# Editing an antibody Fv against an XRE family transcriptional regulator

The target is an XRE family transcriptional regulator from Campylobacterota.

Target sequence, possibly a single domain: MPSKYTDDSLEEFHRRIGLNVKLAREQKGITQLELSNMLGYKSVSVVSKAELCIERKYFGIDHLYQIAKVLDIDICDLIRTD

Starting antibody Fv, numbered sequentially along each chain: VH: QVQLQESGPGLVAPSQSLSITCTVSGFSLTSYGVNWVRQPPGKGLEWLGMILLNGNTFYNSALKSRLSISKDNSKSQVFLKMNSLHTDDTARYYCARAGPYGMVYWGQGTTVTVSS VL: DIVLTQSPASLSASVGETVTITCRASGNVDDQLAWYQQKQGKSPQLLVYYASSLADGVPSRFSGSGSGTQYSLKINSLQPDDFGSYYCQHMYSLPVTFGGGTKLEIK

This is the structural model for those sequences.
Amino acid sequence: MPSKYTDDSLEEFHRRIGLNVKLAREQKGITQLELSNMLGYKSVSVVSKAELCIERKYFGIDHLYQIAKVLDIDICDLIRTD
Amino acid sequence: QVQLQESGPGLVAPSQSLSITCTVSGFSLTSYGVNWVRQPPGKGLEWLGMILLNGNTFYNSALKSRLSISKDNSKSQVFLKMNSLHTDDTARYYCARAGPYGMVYWGQGTTVTVSS
Amino acid sequence: DIVLTQSPASLSASVGETVTITCRASGNVDDQLAWYQQKQGKSPQLLVYYASSLADGVPSRFSGSGSGTQYSLKINSLQPDDFGSYYCQHMYSLPVTFGGGTKLEIK
Repeated sequence: MPSKYTDDSLEEFHRRIGLNVKLAREQKGITQLELSNMLGYKSVSVVSKAELCIERKYFGIDHLYQIAKVLDIDICDLIRTD
Repeated sequence: QVQLQESGPGLVAPSQSLSITCTVSGFSLTSYGVNWVRQPPGKGLEWLGMILLNGNTFYNSALKSRLSISKDNSKSQVFLKMNSLHTDDTARYYCARAGPYGMVYWGQGTTVTVSS
Repeated sequence: DIVLTQSPASLSASVGETVTITCRASGNVDDQLAWYQQKQGKSPQLLVYYASSLADGVPSRFSGSGSGTQYSLKINSLQPDDFGSYYCQHMYSLPVTFGGGTKLEIK
């Protein structure tokens, strides 16, 4: 029987990061599609799922680096949970 | 107060070029992109393209060969140019600010008639 | 390109009725769907974004729903001010596209 990932604290950590990206993006007036294109994607799928952690899709470290660069913000503001 | 206002030629002959200026106020073109949308008389909305805050442009696939969007950040102006006009290009042309939720702020639009 | 097909193309309804307008996408748009209202002679106004979120100032009698390729706009207790045209639009991928529109006429 395969295990499922059920660590609620880690899932909450990812949800917080997704929310931080969403809020930073919205504060900069950028759509999910615009951000996706600036990150080199053709559709919103990666950004939209990772902002909400849908299907256990999360932003990776490389994503957060690129997002911080594109939005001209401190990467620590994307990771901070409090 | 966020405002957008389109200014265009009104009447243009077929085969000529269309130039429309969108003048914006209440926000910076370095902070927000701008969409262009048109609406032929009695018909629906058609997205033409957009320019992002960093200057990247994207166009409607069917019209891409005839469209050019540019801007001047210091003048708060966005420009739409369409070449090789047809009578089917008769429409009301809008600019609208891109936003995180969609296009909340629109200009009043300017009517362009393509006729001999 | 993703094509959005709205139905019906037009409808008439009385004040106080509930109407539903549908928007079918030719491919998954993953809730990246907005609804716009356009009153005659006016610029479009955003009503709904992300399939079901109401834009600021939009009355709660408007609601959006759906997922994947099938989306709907519902207007409860239709008011005289609600007549006009309604358009869906996706923001899933470039190019973005509008649906063909639905004209709502009040009897």

All structures and binding effects here are model predictions, not experimental findings.

## Light-chain p.Gln32Glu

Does light-chain p.Gln32Glu bring about stronger predicted binding than that of the parent, meaning the best design so far?

Result: No, predicted binding weakens, and the starting design stays the parent. In CDR-L1, Gln32 hydrogen-bonds to the target's own Gln32 and rests against target Val44. Glutamate has a similar shape but is charged and cannot donate a hydrogen bond. That may matter, but the variant has no reliable modelled placement to show it.

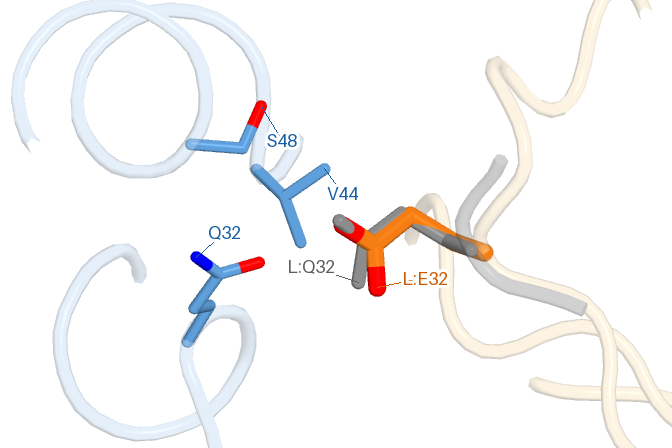
Light-chain p.Gln32Glu, with the old side chain in gray, the new one in orange, and target Gln32, Val44 and Ser48 in blue. Here and below, any dashes link polar atoms that lie close in one sampled model; only those that persist from model to model count as bonds in the text.

## Light-chain p.Tyr92Met

Is the light-chain p.Tyr92Met variant predicted to be a stronger binder than the parent?

Result: Yes, far stronger in the model, and it becomes the parent. In CDR-L3, methionine gives up tyrosine's packing against target Ser43 and Val44 but keeps the backbone hydrogen bond with Val44. Elsewhere, heavy-chain Tyr32 gains a hydrogen bond to the backbone of target Lys28, and the backbone of heavy-chain Pro100 gains one to target Arg25. Light-chain Met91 meets target Thr31, while heavy-chain Met50 leaves target Glu34. Removing the bulky ring may let the whole Fv settle differently.

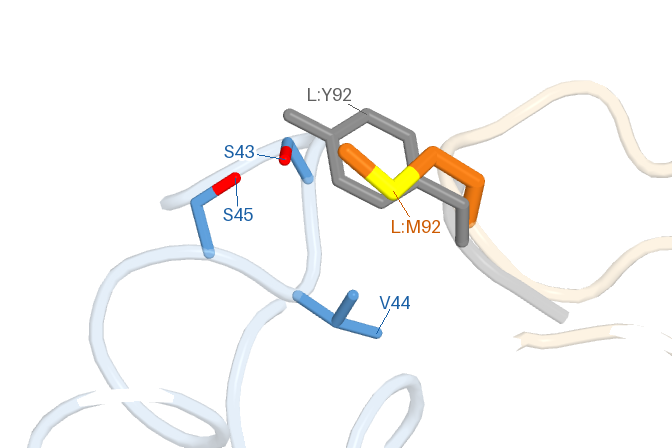
Light-chain p.Tyr92Met beside target Ser43, Val44 and Ser45.

## Light-chain p.Met91Leu

Is it true, as my colleague thinks, that the light-chain p.Met91Leu variant is predicted to bind more poorly than the parent?

Result: Yes, computed binding is much weaker. Met91 in CDR-L3 lies against target Thr31, whereas leucine only grazes target Leu33 and Val44. Heavy-chain Met50 returns to target Glu34, but the hydrogen bonds to target Lys28 and Arg25 disappear. A branched side chain may fit here less easily than flexible methionine.

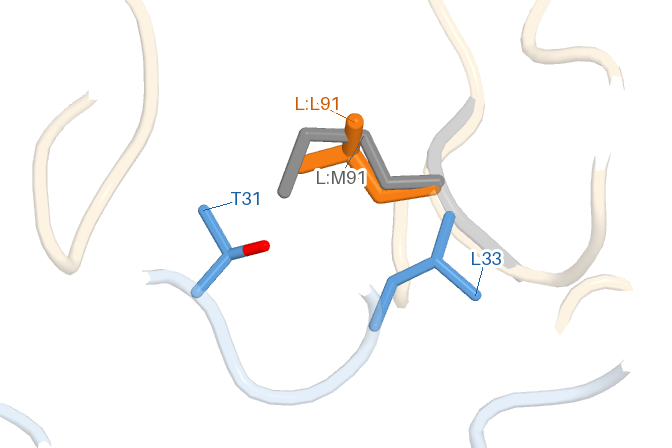
Light-chain p.Met91Leu with target Thr31 and Leu33.

## Heavy-chain p.Pro100Lys

Does heavy-chain p.Pro100Lys bring about stronger modelled binding than that of the parent?

Result: No, modelled binding weakens sharply. Pro100 in CDR-H3 nestles against target Glu26 and Gly29, and its backbone bonds to target Arg25. Lysine keeps only the Glu26 contact, and the bond to target Lys28 also goes. Proline's rigidity probably shapes the loop in a way that a positive charge near Glu26 cannot replace.

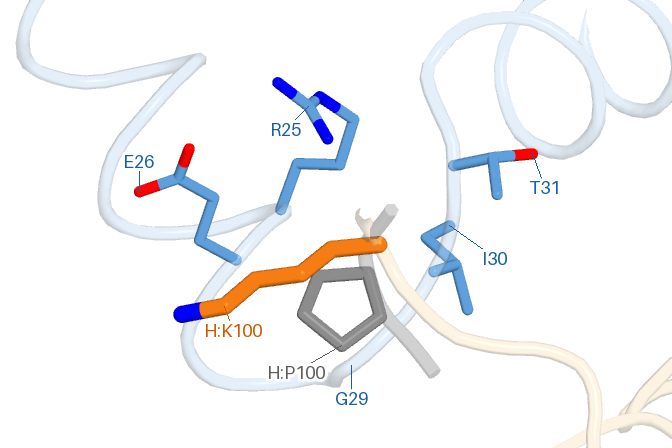
Heavy-chain p.Pro100Lys with target Arg25, Glu26, Gly29, Ile30 and Thr31.

## Heavy-chain p.Tyr32His

Is the heavy-chain p.Tyr32His variant a stronger binder than the parent in the model?

Result: No, it is predicted to be far weaker. Tyr32 in CDR-H1 lies along target Lys28, Gly29 and Ile30 and hydrogen-bonds to the Lys28 backbone. Histidine contacts only Gly29, and the bond to target Arg25 is lost too. The smaller ring probably cannot match the reach of tyrosine's hydroxyl.

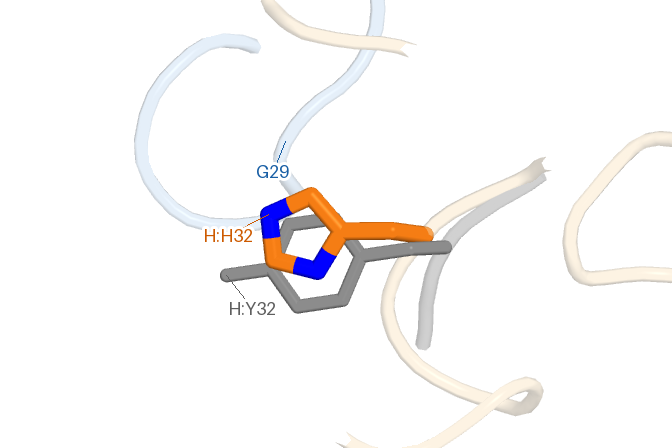
Heavy-chain p.Tyr32His near target Gly29, with the old binder laid onto the new pose.

## Light-chain p.Leu94Pro

Is it true that the light-chain p.Leu94Pro variant binds more poorly than the parent in the model?

Result: Yes, it is expected to bind far more poorly. Leu94 in CDR-L3 touches target Asn37 and shares a backbone hydrogen bond with target Lys42. Proline trades these for contact with target Leu33. Heavy-chain Asn56 picks up a hydrogen bond to target Asn37, but those to target Lys28 and Arg25 vanish. Proline's missing backbone NH plausibly explains the broken pairing with Lys42.

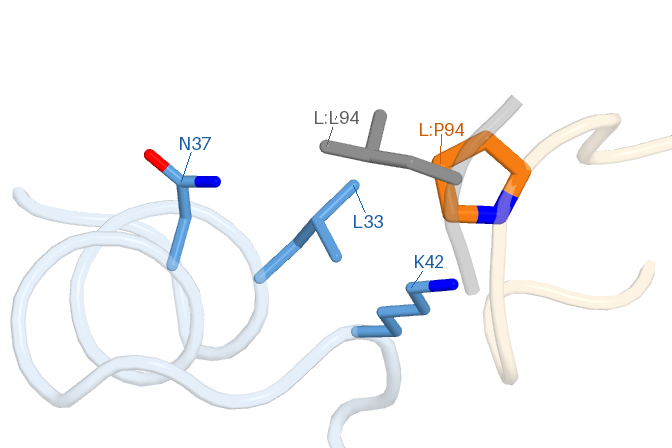
Light-chain p.Leu94Pro with target Leu33, Asn37 and Lys42.

## Heavy-chain p.Arg97Ser

Does heavy-chain p.Arg97Ser lead to stronger computed binding than that of the parent?

Result: No, computed binding falls steeply. Arg97, at the base of CDR-H3, only brushes target Gly29, and serine makes no lasting target contact. Yet the hydrogen bonds to target Lys28 and Arg25 are lost, suggesting that arginine supports the loops that make them.

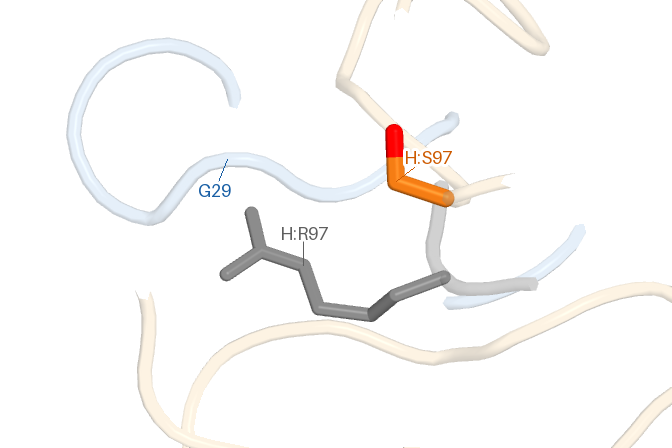
Heavy-chain p.Arg97Ser near target Gly29.

## Heavy-chain p.Ser31Asn

Is the heavy-chain p.Ser31Asn variant expected to be a stronger binder than the parent?

Result: No, much weaker by prediction. Ser31 in CDR-H1 skims target Ile30, and asparagine skims both Ile30 and Lys28. The hydrogen bonds to target Lys28 and Arg25 go, as does the contact of light-chain Met91 with target Thr31. The faint local contacts do not explain this wider change.

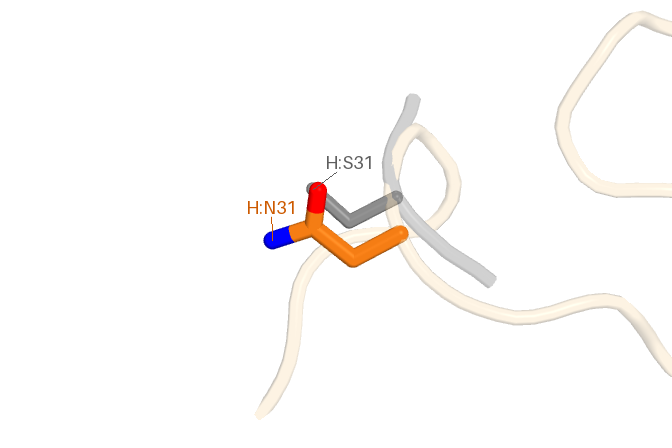
Heavy-chain p.Ser31Asn, with the old binder laid onto the new pose and no target residue close enough to draw.

## Light-chain p.Val96Leu

My colleague thinks the light-chain p.Val96Leu variant binds more poorly than the parent. Does the prediction agree?

Result: Yes, predicted binding is far weaker. At this CDR-L3 position, valine and leucine alike make only marginal contact with target Leu33. However, heavy-chain Leu52 comes off target Met38, and the bonds to target Lys28 and Arg25 break. The extra bulk may disturb how the heavy and light chains sit together.

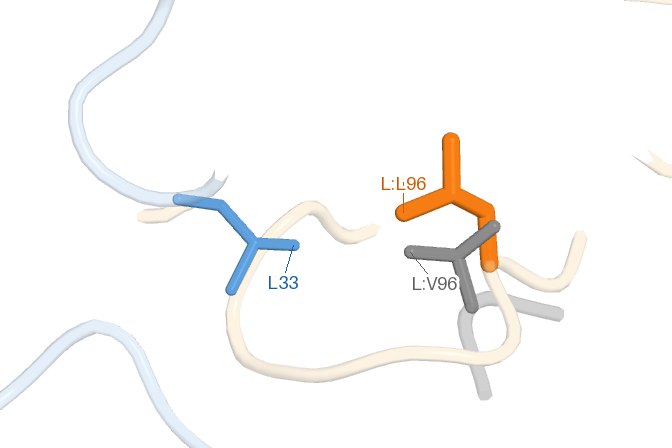
Light-chain p.Val96Leu near target Leu33.

## Light-chain p.Met92Gln

Does light-chain p.Met92Gln bring about stronger predicted binding than that of the parent?

Result: No, predicted binding weakens greatly. Glutamine keeps the CDR-L3 backbone bond with target Val44, but heavy-chain Leu52 leaves target Asn37 and the bonds to target Lys28 and Arg25 are lost. Since tyrosine and glutamine both trail methionine, this position seems to suit a side chain that is both slender and nonpolar.

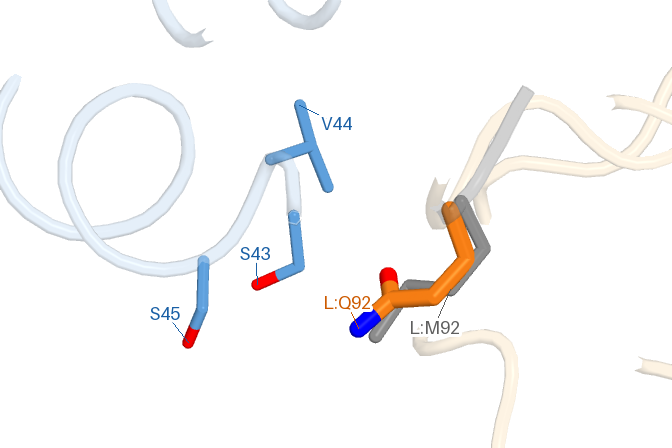
Light-chain p.Met92Gln beside target Ser43, Val44 and Ser45.

## Heavy-chain p.Tyr101Lys

Is the heavy-chain p.Tyr101Lys variant computed to be a stronger binder than the parent?

Result: No, far weaker in the model. Tyr101 in CDR-H3 presses against target Glu26 and hydrogen-bonds to it. Lysine could in principle pair with that acid, yet it finds no stable target contact, and the bonds to target Lys28 and Arg25 go as well. A well-placed ring and hydroxyl appear to count for more than opposite charge.

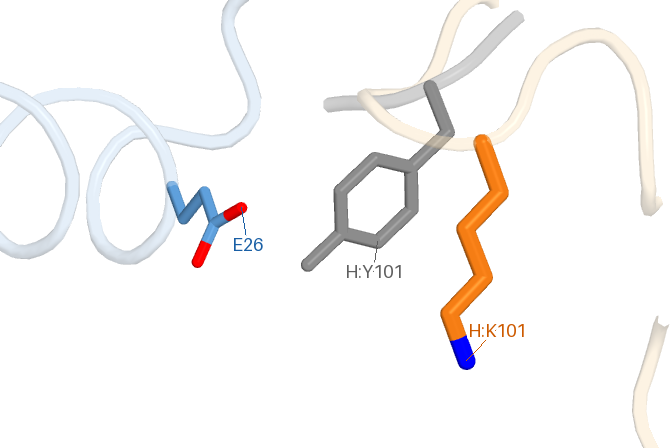
Heavy-chain p.Tyr101Lys with target Glu26.

## Light-chain p.Gln32Trp

Is it true that the light-chain p.Gln32Trp variant is expected to bind more poorly than the parent?

Result: Yes, modelled binding is much poorer. The edit replaces the CDR-L1 amide that bonds to target Gln32, beside target Val44, with a large aromatic group. The variant cannot be placed reliably, so its contacts are unknown. Together with the glutamate trial, this suggests a preference for a neutral, polar side chain of moderate size.

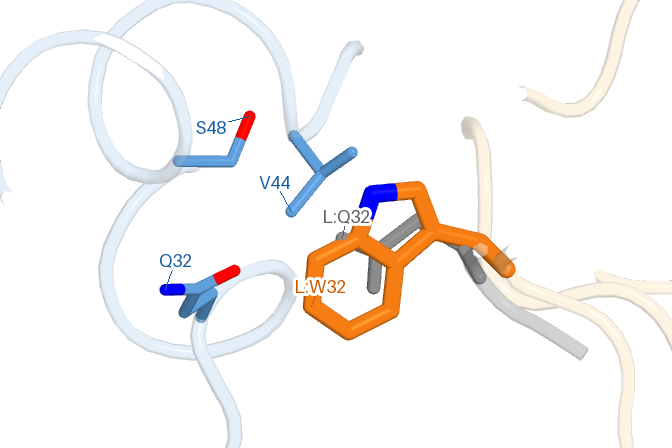
Light-chain p.Gln32Trp with target Gln32, Val44 and Ser48.

## Heavy-chain p.Pro100Val

Does heavy-chain p.Pro100Val produce stronger modelled binding than that of the parent?

Result: No, modelled binding drops a long way. Proline engages target Arg25, Glu26 and Gly29, while the valine variant's pose is too uncertain to compare. Valine is nonpolar and similar in size, so the loss may reflect the missing ring that constrains the CDR-H3 backbone.

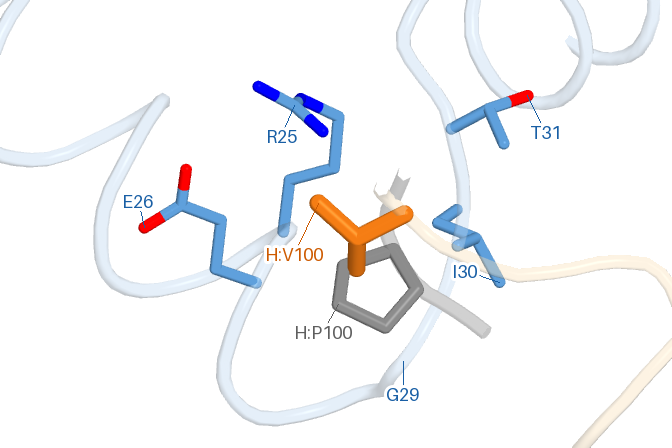
Heavy-chain p.Pro100Val with target Arg25, Glu26, Gly29, Ile30 and Thr31.

## Heavy-chain p.Gly33Ala

Is the heavy-chain p.Gly33Ala variant predicted to be a stronger binder than the parent?

Result: Yes, stronger by prediction, and the edit joins light-chain p.Tyr92Met in the parent. Like glycine, alanine at this CDR-H1 position scarcely reaches target Glu34. Elsewhere, heavy-chain Gly99 gains a backbone hydrogen bond with target Thr31, while heavy-chain Tyr32 eases off target Gly29 and light-chain Met91 off Thr31. The added methyl probably acts indirectly, perhaps by stiffening its loop or nudging CDR-H3.

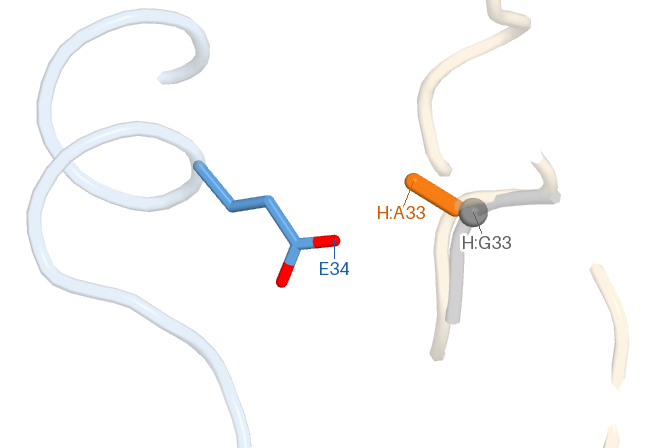
Heavy-chain p.Gly33Ala near target Glu34.

## Heavy-chain p.Pro100Tyr

Is it true, as my colleague thinks, that the heavy-chain p.Pro100Tyr variant has poorer computed binding than the parent?

Result: Yes, computed binding is far poorer. Tyrosine retains proline's contact with target Glu26 but loses target Gly29 and the bond to target Arg25. Heavy-chain Tyr32 also shifts from target Lys28 and Ile30 to Gly29. Charged, branched and aromatic replacements all fare badly, which points to a need for proline's geometry in CDR-H3.

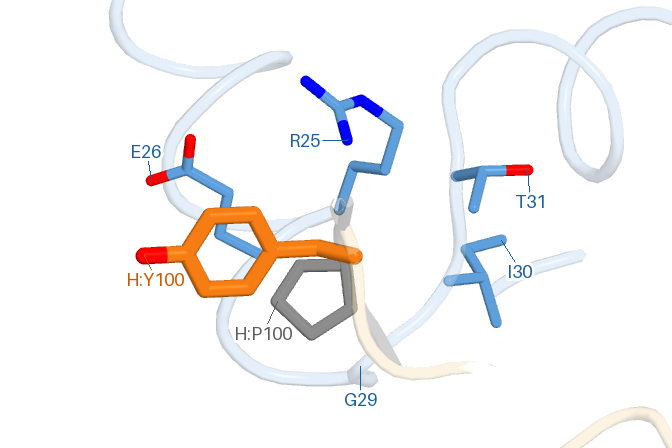
Heavy-chain p.Pro100Tyr with target Arg25, Glu26, Gly29, Ile30 and Thr31.

## Light-chain p.Leu94Ser

Does light-chain p.Leu94Ser bring about stronger predicted binding than that of the parent?

Result: No; predicted binding roughly matches the parent's, and leucine stays. Serine swaps packing against target Asn37 for a hydrogen bond to it and keeps the CDR-L3 backbone bond with target Lys42. Heavy-chain Ala33 and Phe58 gain contact with target Glu34 and Asn37 respectively, while the bond to target Thr31 is lost. Set beside the proline trial, this suggests that the backbone matters more here than the side chain.

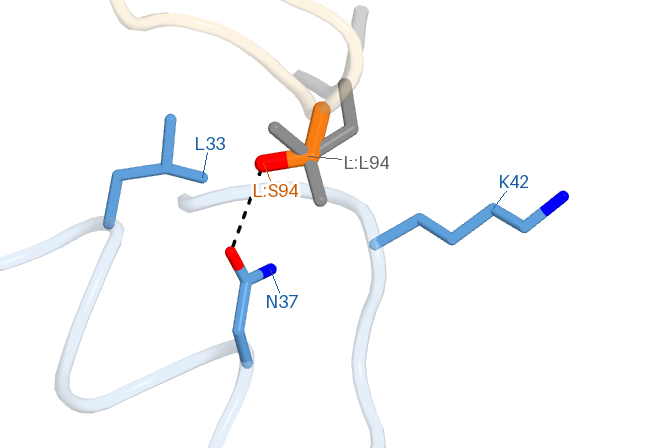
Light-chain p.Leu94Ser with target Leu33, Asn37 and Lys42.

## Heavy-chain p.Tyr101Ser

Is the heavy-chain p.Tyr101Ser variant a stronger binder than the parent in the model?

Result: No, it is predicted to be weaker. Serine loses tyrosine's packing and hydrogen bond with target Glu26 and only glances off target Thr31. Nearby in CDR-H3, Gly99 loses its backbone bond with Thr31. Serine still offers a hydroxyl, but is presumably too short to bring it to Glu26.

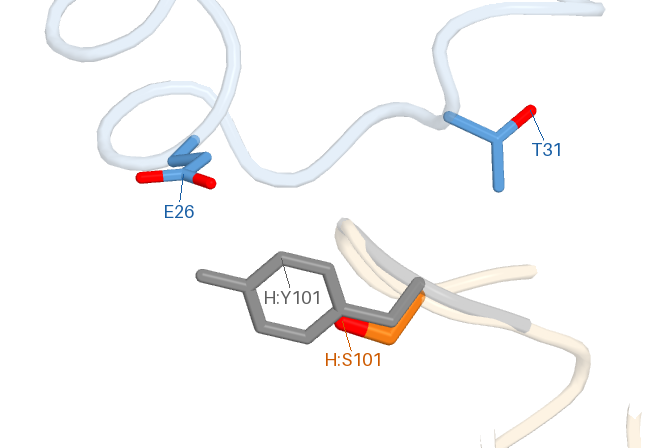
Heavy-chain p.Tyr101Ser with target Glu26 and Thr31.

## Heavy-chain p.Gly99Arg

Is it true that the heavy-chain p.Gly99Arg variant is predicted to bind more poorly than the parent?

Result: Yes, predicted binding is much weaker. Gly99 in CDR-H3 pairs its backbone with that of target Thr31, whereas arginine merely brushes Thr31 and target Gly29. The bonds to target Lys28 and Arg25 also break, despite some new packing elsewhere. A long side chain probably keeps the loop from approaching so closely.

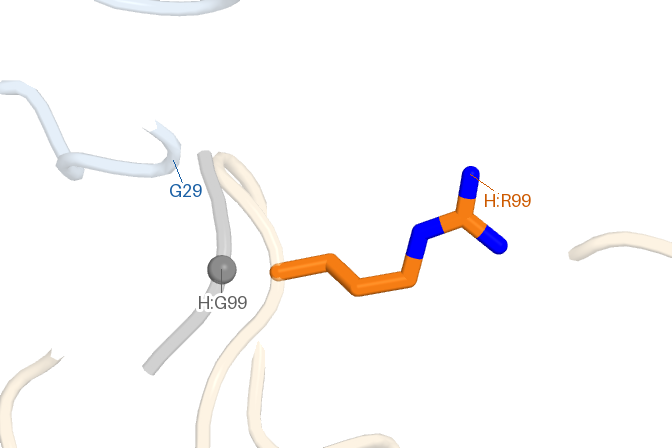
Heavy-chain p.Gly99Arg near target Gly29.

## The design with light-chain p.Tyr92Met and heavy-chain p.Gly33Ala

The best design overall carries only these two edits. It is predicted to bind far more strongly than the starting design, and its interface is modelled with confidence.

Final sequence: VH: QVQLQESGPGLVAPSQSLSITCTVSGFSLTSYAVNWVRQPPGKGLEWLGMILLNGNTFYNSALKSRLSISKDNSKSQVFLKMNSLHTDDTARYYCARAGPYGMVYWGQGTTVTVSS VL: DIVLTQSPASLSASVGETVTITCRASGNVDDQLAWYQQKQGKSPQLLVYYASSLADGVPSRFSGSGSGTQYSLKINSLQPDDFGSYYCQHMMSLPVTFGGGTKLEIK

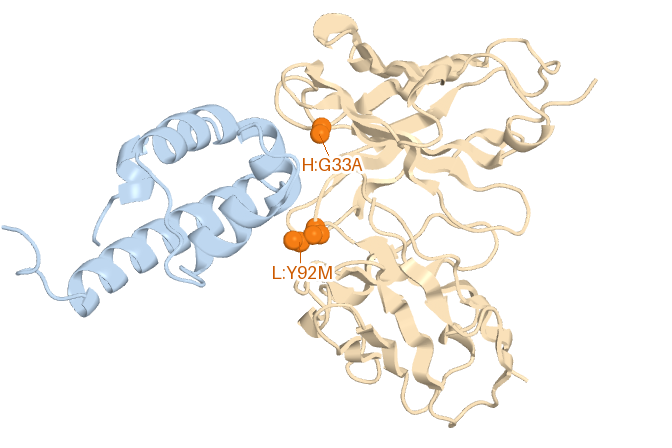
The whole final complex, with the target in pale blue, the binder in pale orange, and the side chains of light-chain Met92 and heavy-chain Ala33 as orange spheres.

## What does this target want from a binder?

The predictions favor heavy-chain loops that fit closely along the target from Arg25 to Thr31. In CDR-H3, that means tiny Gly99 against the backbone of target Thr31, rigid Pro100 bonding to target Arg25, and aromatic, hydroxyl-bearing Tyr101 at target Glu26. In CDR-H1, it means Tyr32 reaching the backbone of target Lys28, with small Ala33 beside it. The Lys28 and Arg25 bonds vanish in every large predicted loss that has a reliable pose, so they seem to mark a well-seated Fv.

In the light chain, the predictions favor neutral, polar Gln32 facing target Gln32, and slender, nonpolar Met92 with its backbone paired to target Val44. Position 94 accepts leucine or serine, both of which preserve the backbone bond to target Lys42. Heavy-chain Leu52, Leu53, Asn54 and Phe58 cover target Asn37, Met38 and Lys42, and light-chain Ser93 meets target Ser43, but their preferences are untested.

The predictions disfavor proline at light-chain position 94 and the charged replacements tried in CDR-H3 and CDR-L1. They also favor keeping heavy-chain Ser31 and Arg97 and light-chain Met91 and Val96, where edits prove costly despite little direct contact with the target.